The target is a tail fiber protein, or possibly one domain of it. The binder, a nanobody (VHH), was modelled against a site formed by a short helical segment and the neighbouring strand and loops.

Target sequence: MSDVKTKKGTSIQNDGLFATKPIITLNLSSPTKEIRLLHVESQKYIRLIGTYTTDEIKIDMATGKITQNGRNILGDLDMVNSRYFELLPGKNTLQCDNATITTDFREVYL

Starting nanobody: QVQLQESGGGSVQPGGSLTLSCAASGYLQEALWDGWFRQAPGKENEGVAAIKTGWFEPTYADSVKGRFTISRDNAKDTVYLRMNSLKPEDTAIYYCASVADINVHKSVQWYWGQGTQVTVSS

Predicted starting complex, target first:
Amino acid sequence: MSDVKTKKGTSIQNDGLFATKPIITLNLSSPTKEIRLLHVESQKYIRLIGTYTTDEIKIDMATGKITQNGRNILGDLDMVNSRYFELLPGKNTLQCDNATITTDFREVYL
Amino acid sequence: QVQLQESGGGSVQPGGSLTLSCAASGYLQEALWDGWFRQAPGKENEGVAAIKTGWFEPTYADSVKGRFTISRDNAKDTVYLRMNSLKPEDTAIYYCASVADINVHKSVQWYWGQGTQVTVSS
Repeated sequence: MSDVKTKKGTSIQNDGLFATKPIITLNLSSPTKEIRLLHVESQKYIRLIGTYTTDEIKIDMATGKITQNGRNILGDLDMVNSRYFELLPGKNTLQCDNATITTDFREVYL
Repeated sequence: QVQLQESGGGSVQPGGSLTLSCAASGYLQEALWDGWFRQAPGKENEGVAAIKTGWFEPTYADSVKGRFTISRDNAKDTVYLRMNSLKPEDTAIYYCASVADINVHKSVQWYWGQGTQVTVSS
């Protein structure tokens, strides 16, 4: 069994029994040329290099797709240093400067 | 179907050089990235170098900057990793990868080679 959850903010509780691959939506609050979305517990991050304004960036950890206002921007990915990540069971802490973070994920139970 | 084949691995002394090759067959023109990853015993897989098709400066891990050079021969669909000033900590299995985002597929497509061993020892 599983439930779909949407959480806003930097602290995400996964009450399921398994790690799960989220969709992260970043809403930028100021212009930047670099986006770094860090998952603190695993120390994995997604780094994007480009030109960004007050945009919506969506990162789907399951499919690997990354969009800016719906447009494919996988070409902005720092492929060398970035790692797609999962939400571990328990507490998950996300960090991304100059953005509000919305997380969509499944909690998977026995 | 896309297949990637690494070659050029081997054993060298510290300070030595090797050039790895990654030949692609069945390659899709929609590939965005080609790159090299490595995995040493007991360590996680790490990115080494990547090159975009056609227009950006290559990206390198900090640990290899100035020593490794990635390049691509489009006529041969082959990506190279020239490794100079090799150190024992460069010892790993090296994998090439190619990444494409084909619109009709739900997921980004990652293609991996089988790996080639590089050993740097005194």

All structures and effects on binding described here were computed rather than measured. Numbering is sequential along each chain, not by an antibody scheme, and residues belong to the binder unless marked as the target's.

Initially, Trp33 (CDR1), Phe37 (framework), and Val99 and Trp110 (CDR3) clustered around target Met79, while Leu32, Asp101 and Val108 covered target Leu74. CDR3 also ran along target Thr63 to Lys65, held by backbone hydrogen bonds and a salt bridge. Each variant was made from and compared with the template, the best design up to that point. Substitutions were carried forward only where stated.

## Variant 1

Asp34 to Tyr, Asp101 to Phe and Lys106 to Asp were combined. Asp101 had formed a salt bridge with target Lys65, hydrogen-bonded to target Asn72 and touched target Leu74; the others made marginal contact. Our model suggested that the substitutions severely hindered recognition of the target. No reliable complex emerged, plausibly because phenylalanine cannot supply the polar bonds of a carboxylate.

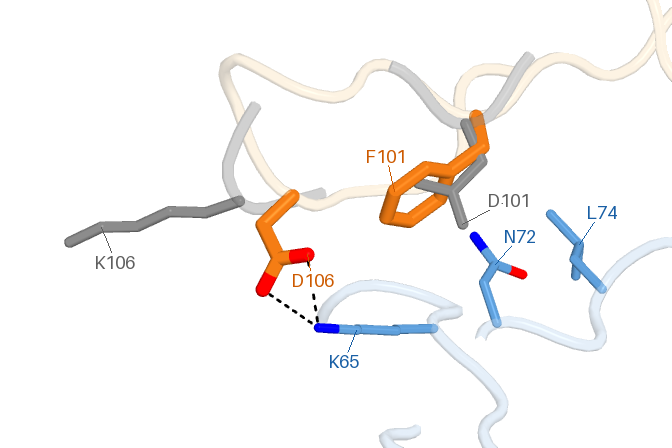
Asp101 to Phe and Lys106 to Asp with target Lys65, Asn72 and Leu74 (old side chains gray, new ones orange, target residues blue). Only one of the repeated predictions is pictured each time, with dashes for its possible hydrogen bonds; the text follows the consensus of the predictions, so the two can differ.

## Variant 2

Asp101 to Ile replaced the partner of target Lys65 and Asn72, and Lys106 to Gly removed a side chain that grazed target Thr63 and Lys65. The changes greatly decreased predicted affinity. The binding mode became uncertain, perhaps through lost charge pairing and a more flexible CDR3.

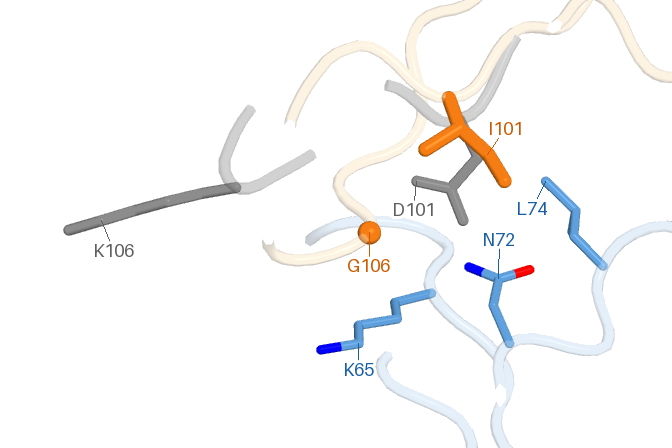
Asp101 to Ile and Lys106 to Gly with target Lys65, Asn72 and Leu74.

## Variant 3

Trp33 to Tyr and Ser107 to Ala altered residues resting on target Met79 and Thr63, respectively. With both, the binder was predicted to hold the target far less firmly. It could not be placed reliably, so contacts did not explain the cost of these conservative substitutions.

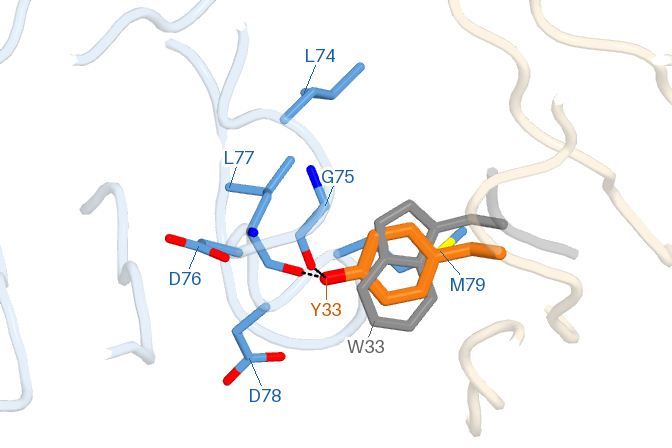
Trp33 to Tyr with target Leu74 through Met79.

## Variant 4

Ile102 to Met was paired with Ser107 to Gln. Ile102 had only brushed target Lys65, whereas Ser107 lay against target Thr63. The expected effect was much weaker binding. Without a dependable structure, the cause remained unclear.

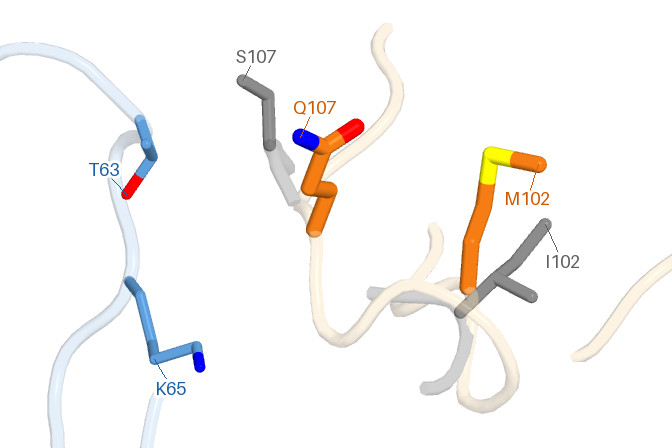
Ser107 to Gln and Ile102 to Met with target Thr63 and Lys65.

## Variant 5

This variant carried Thr59 to Gly, Val108 to Tyr and Trp110 to Phe. Thr59 had touched target Val80, and Trp110 target Met79. Val108 had paired its backbone with that of target Thr63 and nestled against target Gly64, Lys65 and Leu74. Our model suggested greatly impaired recognition. No arrangement was convincing; tyrosine may have crowded the valine's niche while the smaller replacements thinned the packing elsewhere.

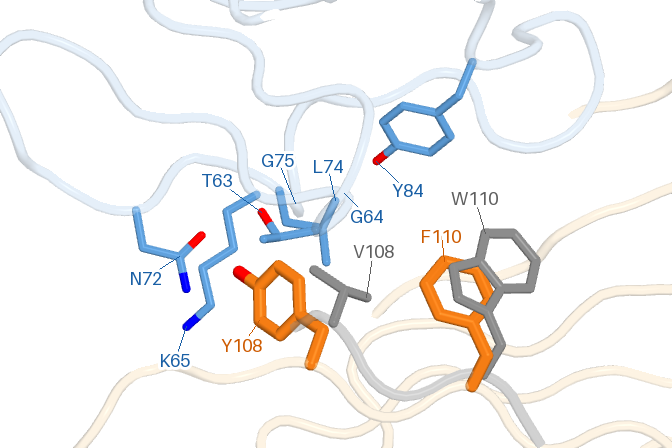
Val108 to Tyr and Trp110 to Phe, overlaid on the template's pose, with target residues including Thr63, Lys65 and Leu74.

## Variant 6

Val99 to Leu and Ser107 to Arg enlarged CDR3 residues that contacted target Met79 and Thr63, respectively. Together they sharply decreased computed affinity. The complex was poorly defined, and neither substitution could be singled out as the cause.

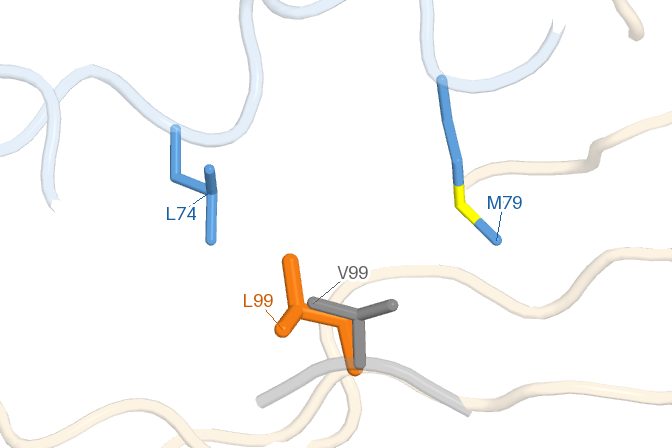
Val99 to Leu, overlaid on the template's pose, with target Leu74 and Met79.

## Variant 7

Trp33 to Phe shrank a ring lying on target Met79, and Lys106 to Gln removed a charge near target Thr63 and Lys65. With these, the modelled binder held the target much less firmly. No trustworthy contacts were available, but keeping position 33 aromatic was evidently insufficient in this combination.

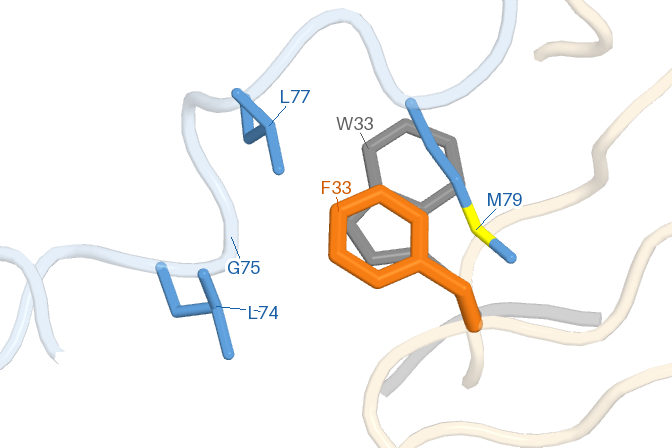
Trp33 to Phe with target Leu74, Gly75, Leu77 and Met79.

## Variant 8

Val99 to Ala, Ile102 to Arg and Lys106 to Pro all fell within CDR3. Val99 had contacted target Met79, while the others skirted target Lys65. The predicted effect was far weaker binding. No clear binding mode remained. Reduced nonpolar packing, repulsion from target Lys65 or a loop distorted by proline could each have contributed.

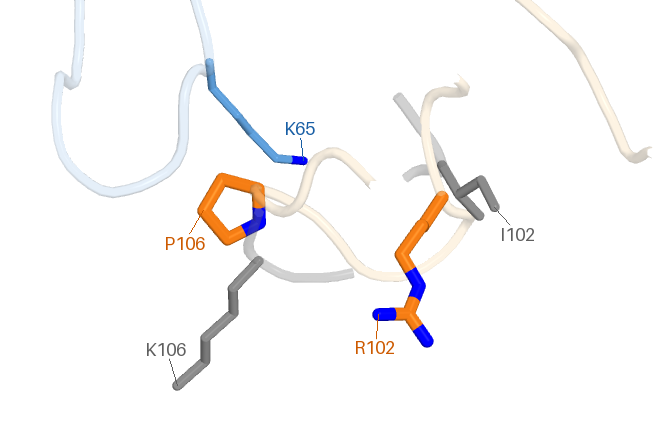
Lys106 to Pro and Ile102 to Arg, overlaid on the template's pose, with target Lys65.

## Variant 9

Leu32 to Val shortened a side chain on target Leu74, and Ser107 to Arg lengthened one on target Thr63. Our model suggested that the pair enhanced recognition, and this variant became the template. Both contacts persisted, and Arg107 added a hydrogen bond to the backbone of target Ala62. That longer reach may have helped, although the same arginine had been present in the unfavorable variant 6.

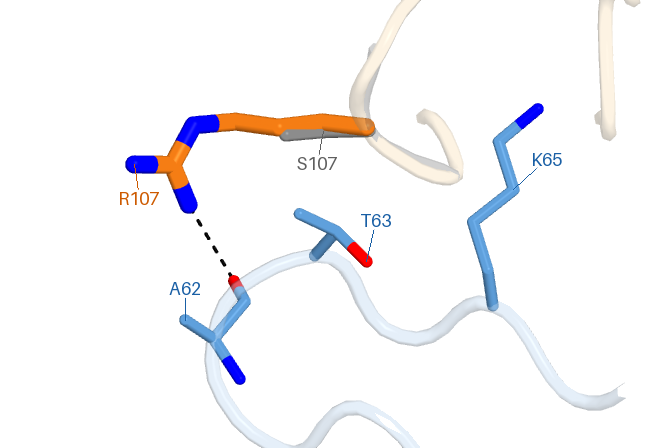
Ser107 to Arg with target Ala62, Thr63 and Lys65.

## Variant 10

Asp34 to Gln and Asp101 to Gly removed two acids, the first scarcely reaching target Met79 and the second engaging target Lys65, Asn72 and Leu74. The changes greatly reduced predicted affinity. The binder's placement was unresolved, again consistent with a need for the Asp101 carboxylate.

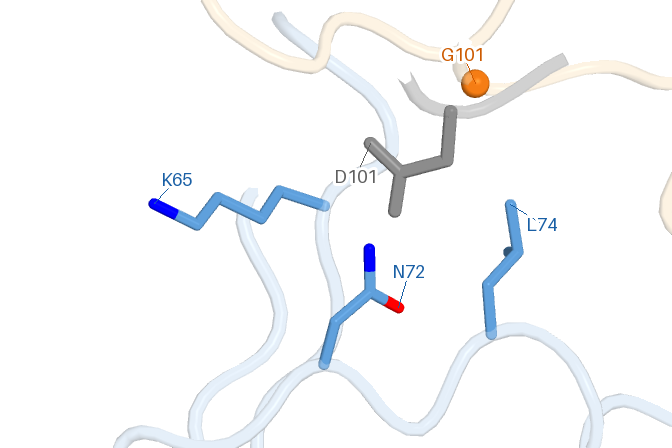
Asp101 to Gly with target Lys65, Asn72 and Leu74.

## Variant 11

Trp33 to Leu accompanied Arg107 to Phe. In the template, Trp33 hydrogen-bonded to the backbone of target Leu74 and covered target Gly75 and Met79, while Arg107 engaged target Ala62 and Thr63. With these substitutions, the binder was predicted to hold the target more firmly, and it became the template.

Both hydrogen bonds disappeared, but Leu33 fitted against target Gly75, Leu77 and Met79, and Phe107 lay across target Ala62 and Thr63. Elsewhere, Val32 reached target Gly75, Val99 reached target Leu74, and Lys52 gained a salt bridge with target Asp76. Exchanging the bulky indole for leucine may have let the surfaces settle closer, though its effect was not isolated.

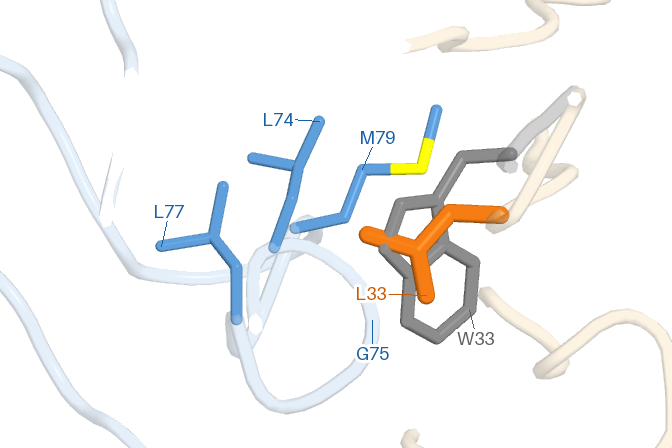
Trp33 to Leu with target Leu74, Gly75, Leu77 and Met79.

## Variant 12

Trp55 to Arg, Val99 to Leu and Asp101 to Ile were introduced. Trp55 had lacked a stable contact, Val99 had touched target Leu74 and Met79, and Asp101 had bonded to target Lys65 and Asn72. The expected effect was much weaker binding. Arg55 found no steady partner, Leu99 kept only target Leu74, and Ile101 touched target Asn72 and Leu74 without polar bonds. Lys106 and Phe107 lost target Thr63 and Ala62, respectively, suggesting that CDR3 had loosened without its salt bridge.

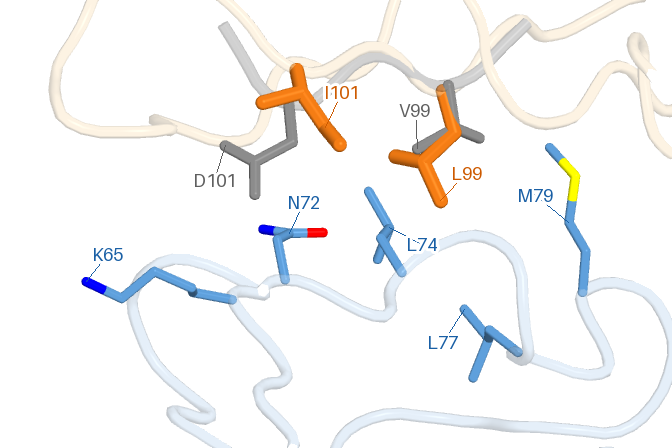
Asp101 to Ile and Val99 to Leu with target Lys65, Asn72, Leu74, Leu77 and Met79.

## Variant 13

His105 to Tyr altered a residue whose backbone hydrogen-bonded to target Lys65, and Phe107 to Gly removed the ring covering target Ala62 and Thr63. Our model suggested that this hindered recognition. Tyr105 made no lasting contact and Gly107 hardly any, while Leu33 lost target Gly75 and Lys106 lost target Thr63. The loop probably became less well supported against the target strand.

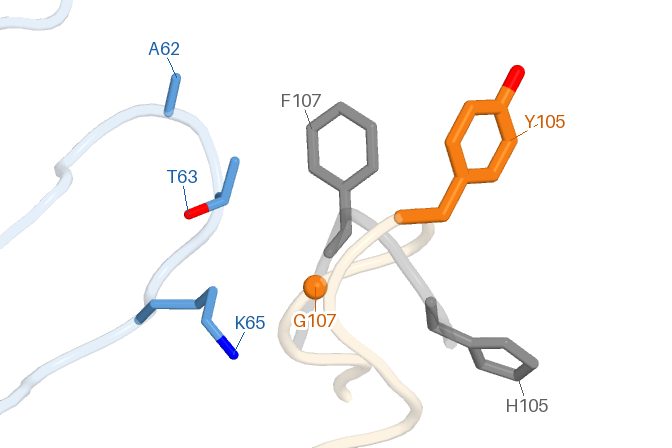
Phe107 to Gly and His105 to Tyr with target Ala62, Thr63 and Lys65.

## Variant 14

Lys52 to Asn, Phe56 to Gly and Lys106 to Gly were combined. Lys52 had touched target Gly75 and paired with target Asp76, Lys106 had rested on target Thr63, and Phe56 had no consistent partner. The changes decreased computed affinity. Asn52 hydrogen-bonded to the backbone of target Gly75, but the salt bridges to target Asp76 and Lys65 vanished, as did the His105 hydrogen bond and Thr59's contact with target Val80. The glycines may have made both loops too mobile.

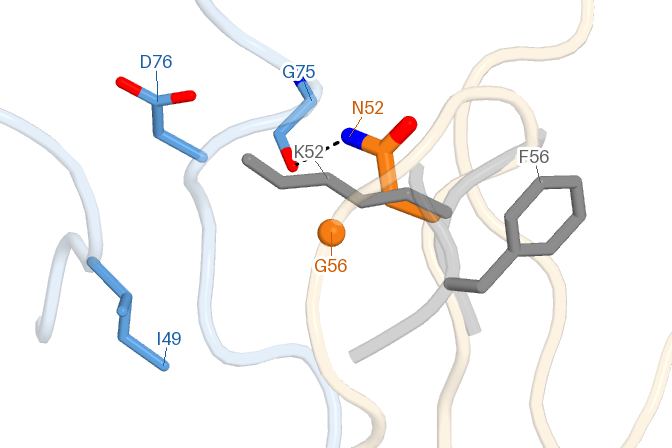
Lys52 to Asn and Phe56 to Gly with target Ile49, Gly75 and Asp76.

## Variant 15

Leu33 to Met changed the residue against target Gly75, Leu77 and Met79, and Lys52 to Phe replaced the partner of target Asp76. With these, the modelled binder held the target far less firmly. No credible complex resulted, possibly because a bulky nonpolar ring suited the acidic surroundings poorly.

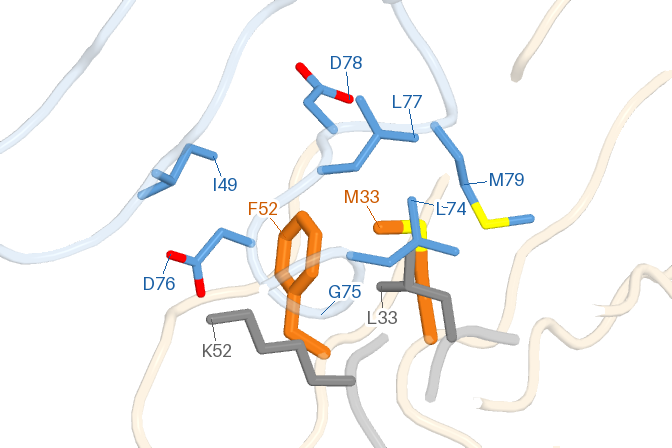
Lys52 to Phe and Leu33 to Met with target Ile49 and Leu74 through Met79.

## Variant 16

Leu33 to Arg and Val99 to Phe enlarged two residues on target Met79, while Lys106 to Arg altered one on target Thr63. The predicted effect was much weaker binding. The binder shifted: Arg33 hydrogen-bonded to the backbone of target Gly75 and Leu77, Phe99 met target Gly75, and Arg106 grazed target Asn72. New contacts with target Ile49 and Asp78 apparently did not compensate for lost packing on target Leu74 and Met79 and the broken Asp101 salt bridge.

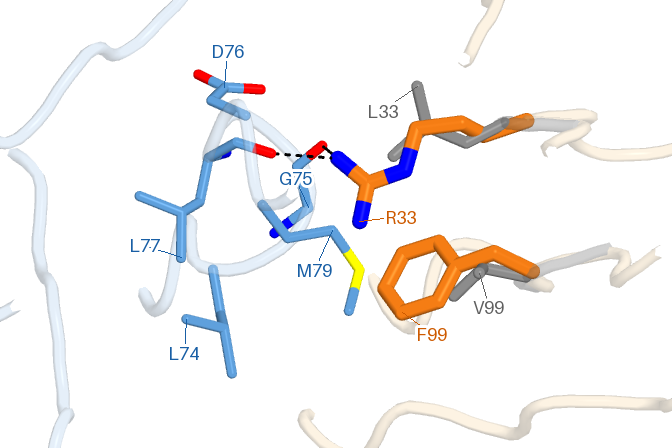
Leu33 to Arg and Val99 to Phe, with the template overlaid on the new pose, beside target Leu74 through Leu77 and Met79.

## Variant 17

Leu33 to Ala, Asp101 to Asn and Val108 to Leu altered contacts centered on target Met79, Lys65 and Thr63, respectively. Our model suggested that they hindered recognition. In a shifted complex, Ala33 scarcely reached target Met79, Asn101 had no stable partner, and Leu108 bonded through its backbone to target Asn72 instead. Gains elsewhere, including a salt bridge from Glu44 to target Lys44, seemed insufficient to replace the original anchors.

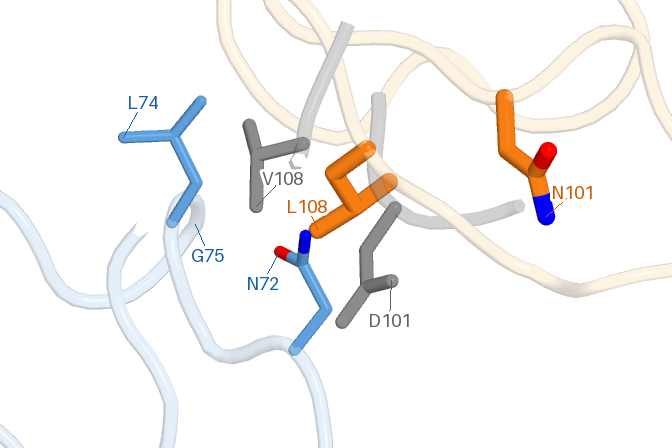
Val108 to Leu and Asp101 to Asn, with the template overlaid on the new pose, beside target Asn72, Leu74 and Gly75.

## Variant 18

Lys52 to Asn, Trp55 to Arg and Val99 to Leu were brought together. Lys52 had engaged target Gly75 and Asp76, Trp55 had no steady contact, and Val99 had touched target Leu74 and Met79. The changes increased predicted affinity and were retained.

Asn52 hydrogen-bonded to the backbone of target Gly75, while Arg55 took over the salt bridge with target Asp76 and bonded to the backbone of target Ile49. Leu99 kept the valine's partners, Asp101 regained target Leu74, and Thr59 moved from target Val80 to Asp78. Each substitution had appeared in an unfavorable variant, so context probably mattered: unlike variant 12, this one had Asn52 and kept Asp101, and unlike variant 14, it introduced no glycines.

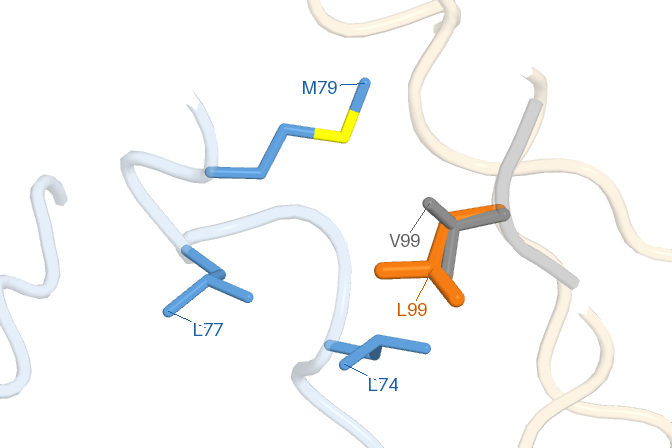
Val99 to Leu with target Leu74, Leu77 and Met79.

## Final design

Variant 18 was the best overall and was predicted to bind far better than the starting nanobody. Its net substitutions were Leu32 to Val, Trp33 to Leu, Lys52 to Asn, Trp55 to Arg, Val99 to Leu and Ser107 to Phe.

Final nanobody: QVQLQESGGGSVQPGGSLTLSCAASGYLQEAVLDGWFRQAPGKENEGVAAINTGRFEPTYADSVKGRFTISRDNAKDTVYLRMNSLKPEDTAIYYCASLADINVHKFVQWYWGQGTQVTVSS

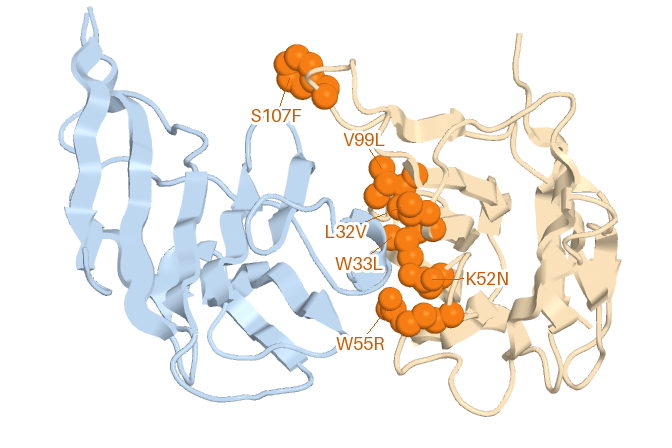
The final complex, with the target in pale blue, the binder in pale orange and side chains that differ from the start as orange spheres.

Although no substitution was tested alone, the predictions favored medium-sized aliphatic side chains at positions 32, 33 and 99 over the nonpolar patch around target Leu74 and Met79, supported by Phe37, Ala50 and Trp110. Along target Ala62 to Lys65, they favored a large side chain such as phenylalanine at 107, valine at 108, intact backbone hydrogen bonds from 105 and 108, and aspartate at 101 to engage target Lys65 and Asn72. In CDR2, they favored a hydrogen-bond donor at 52 and a positive charge within reach of target Asp76, finally supplied by Arg55. They disfavored combinations that replaced Asp101, introduced glycine or proline into the binding loops, enlarged Val108, or put arginine at 33 and phenylalanine at 99 against the nonpolar patch.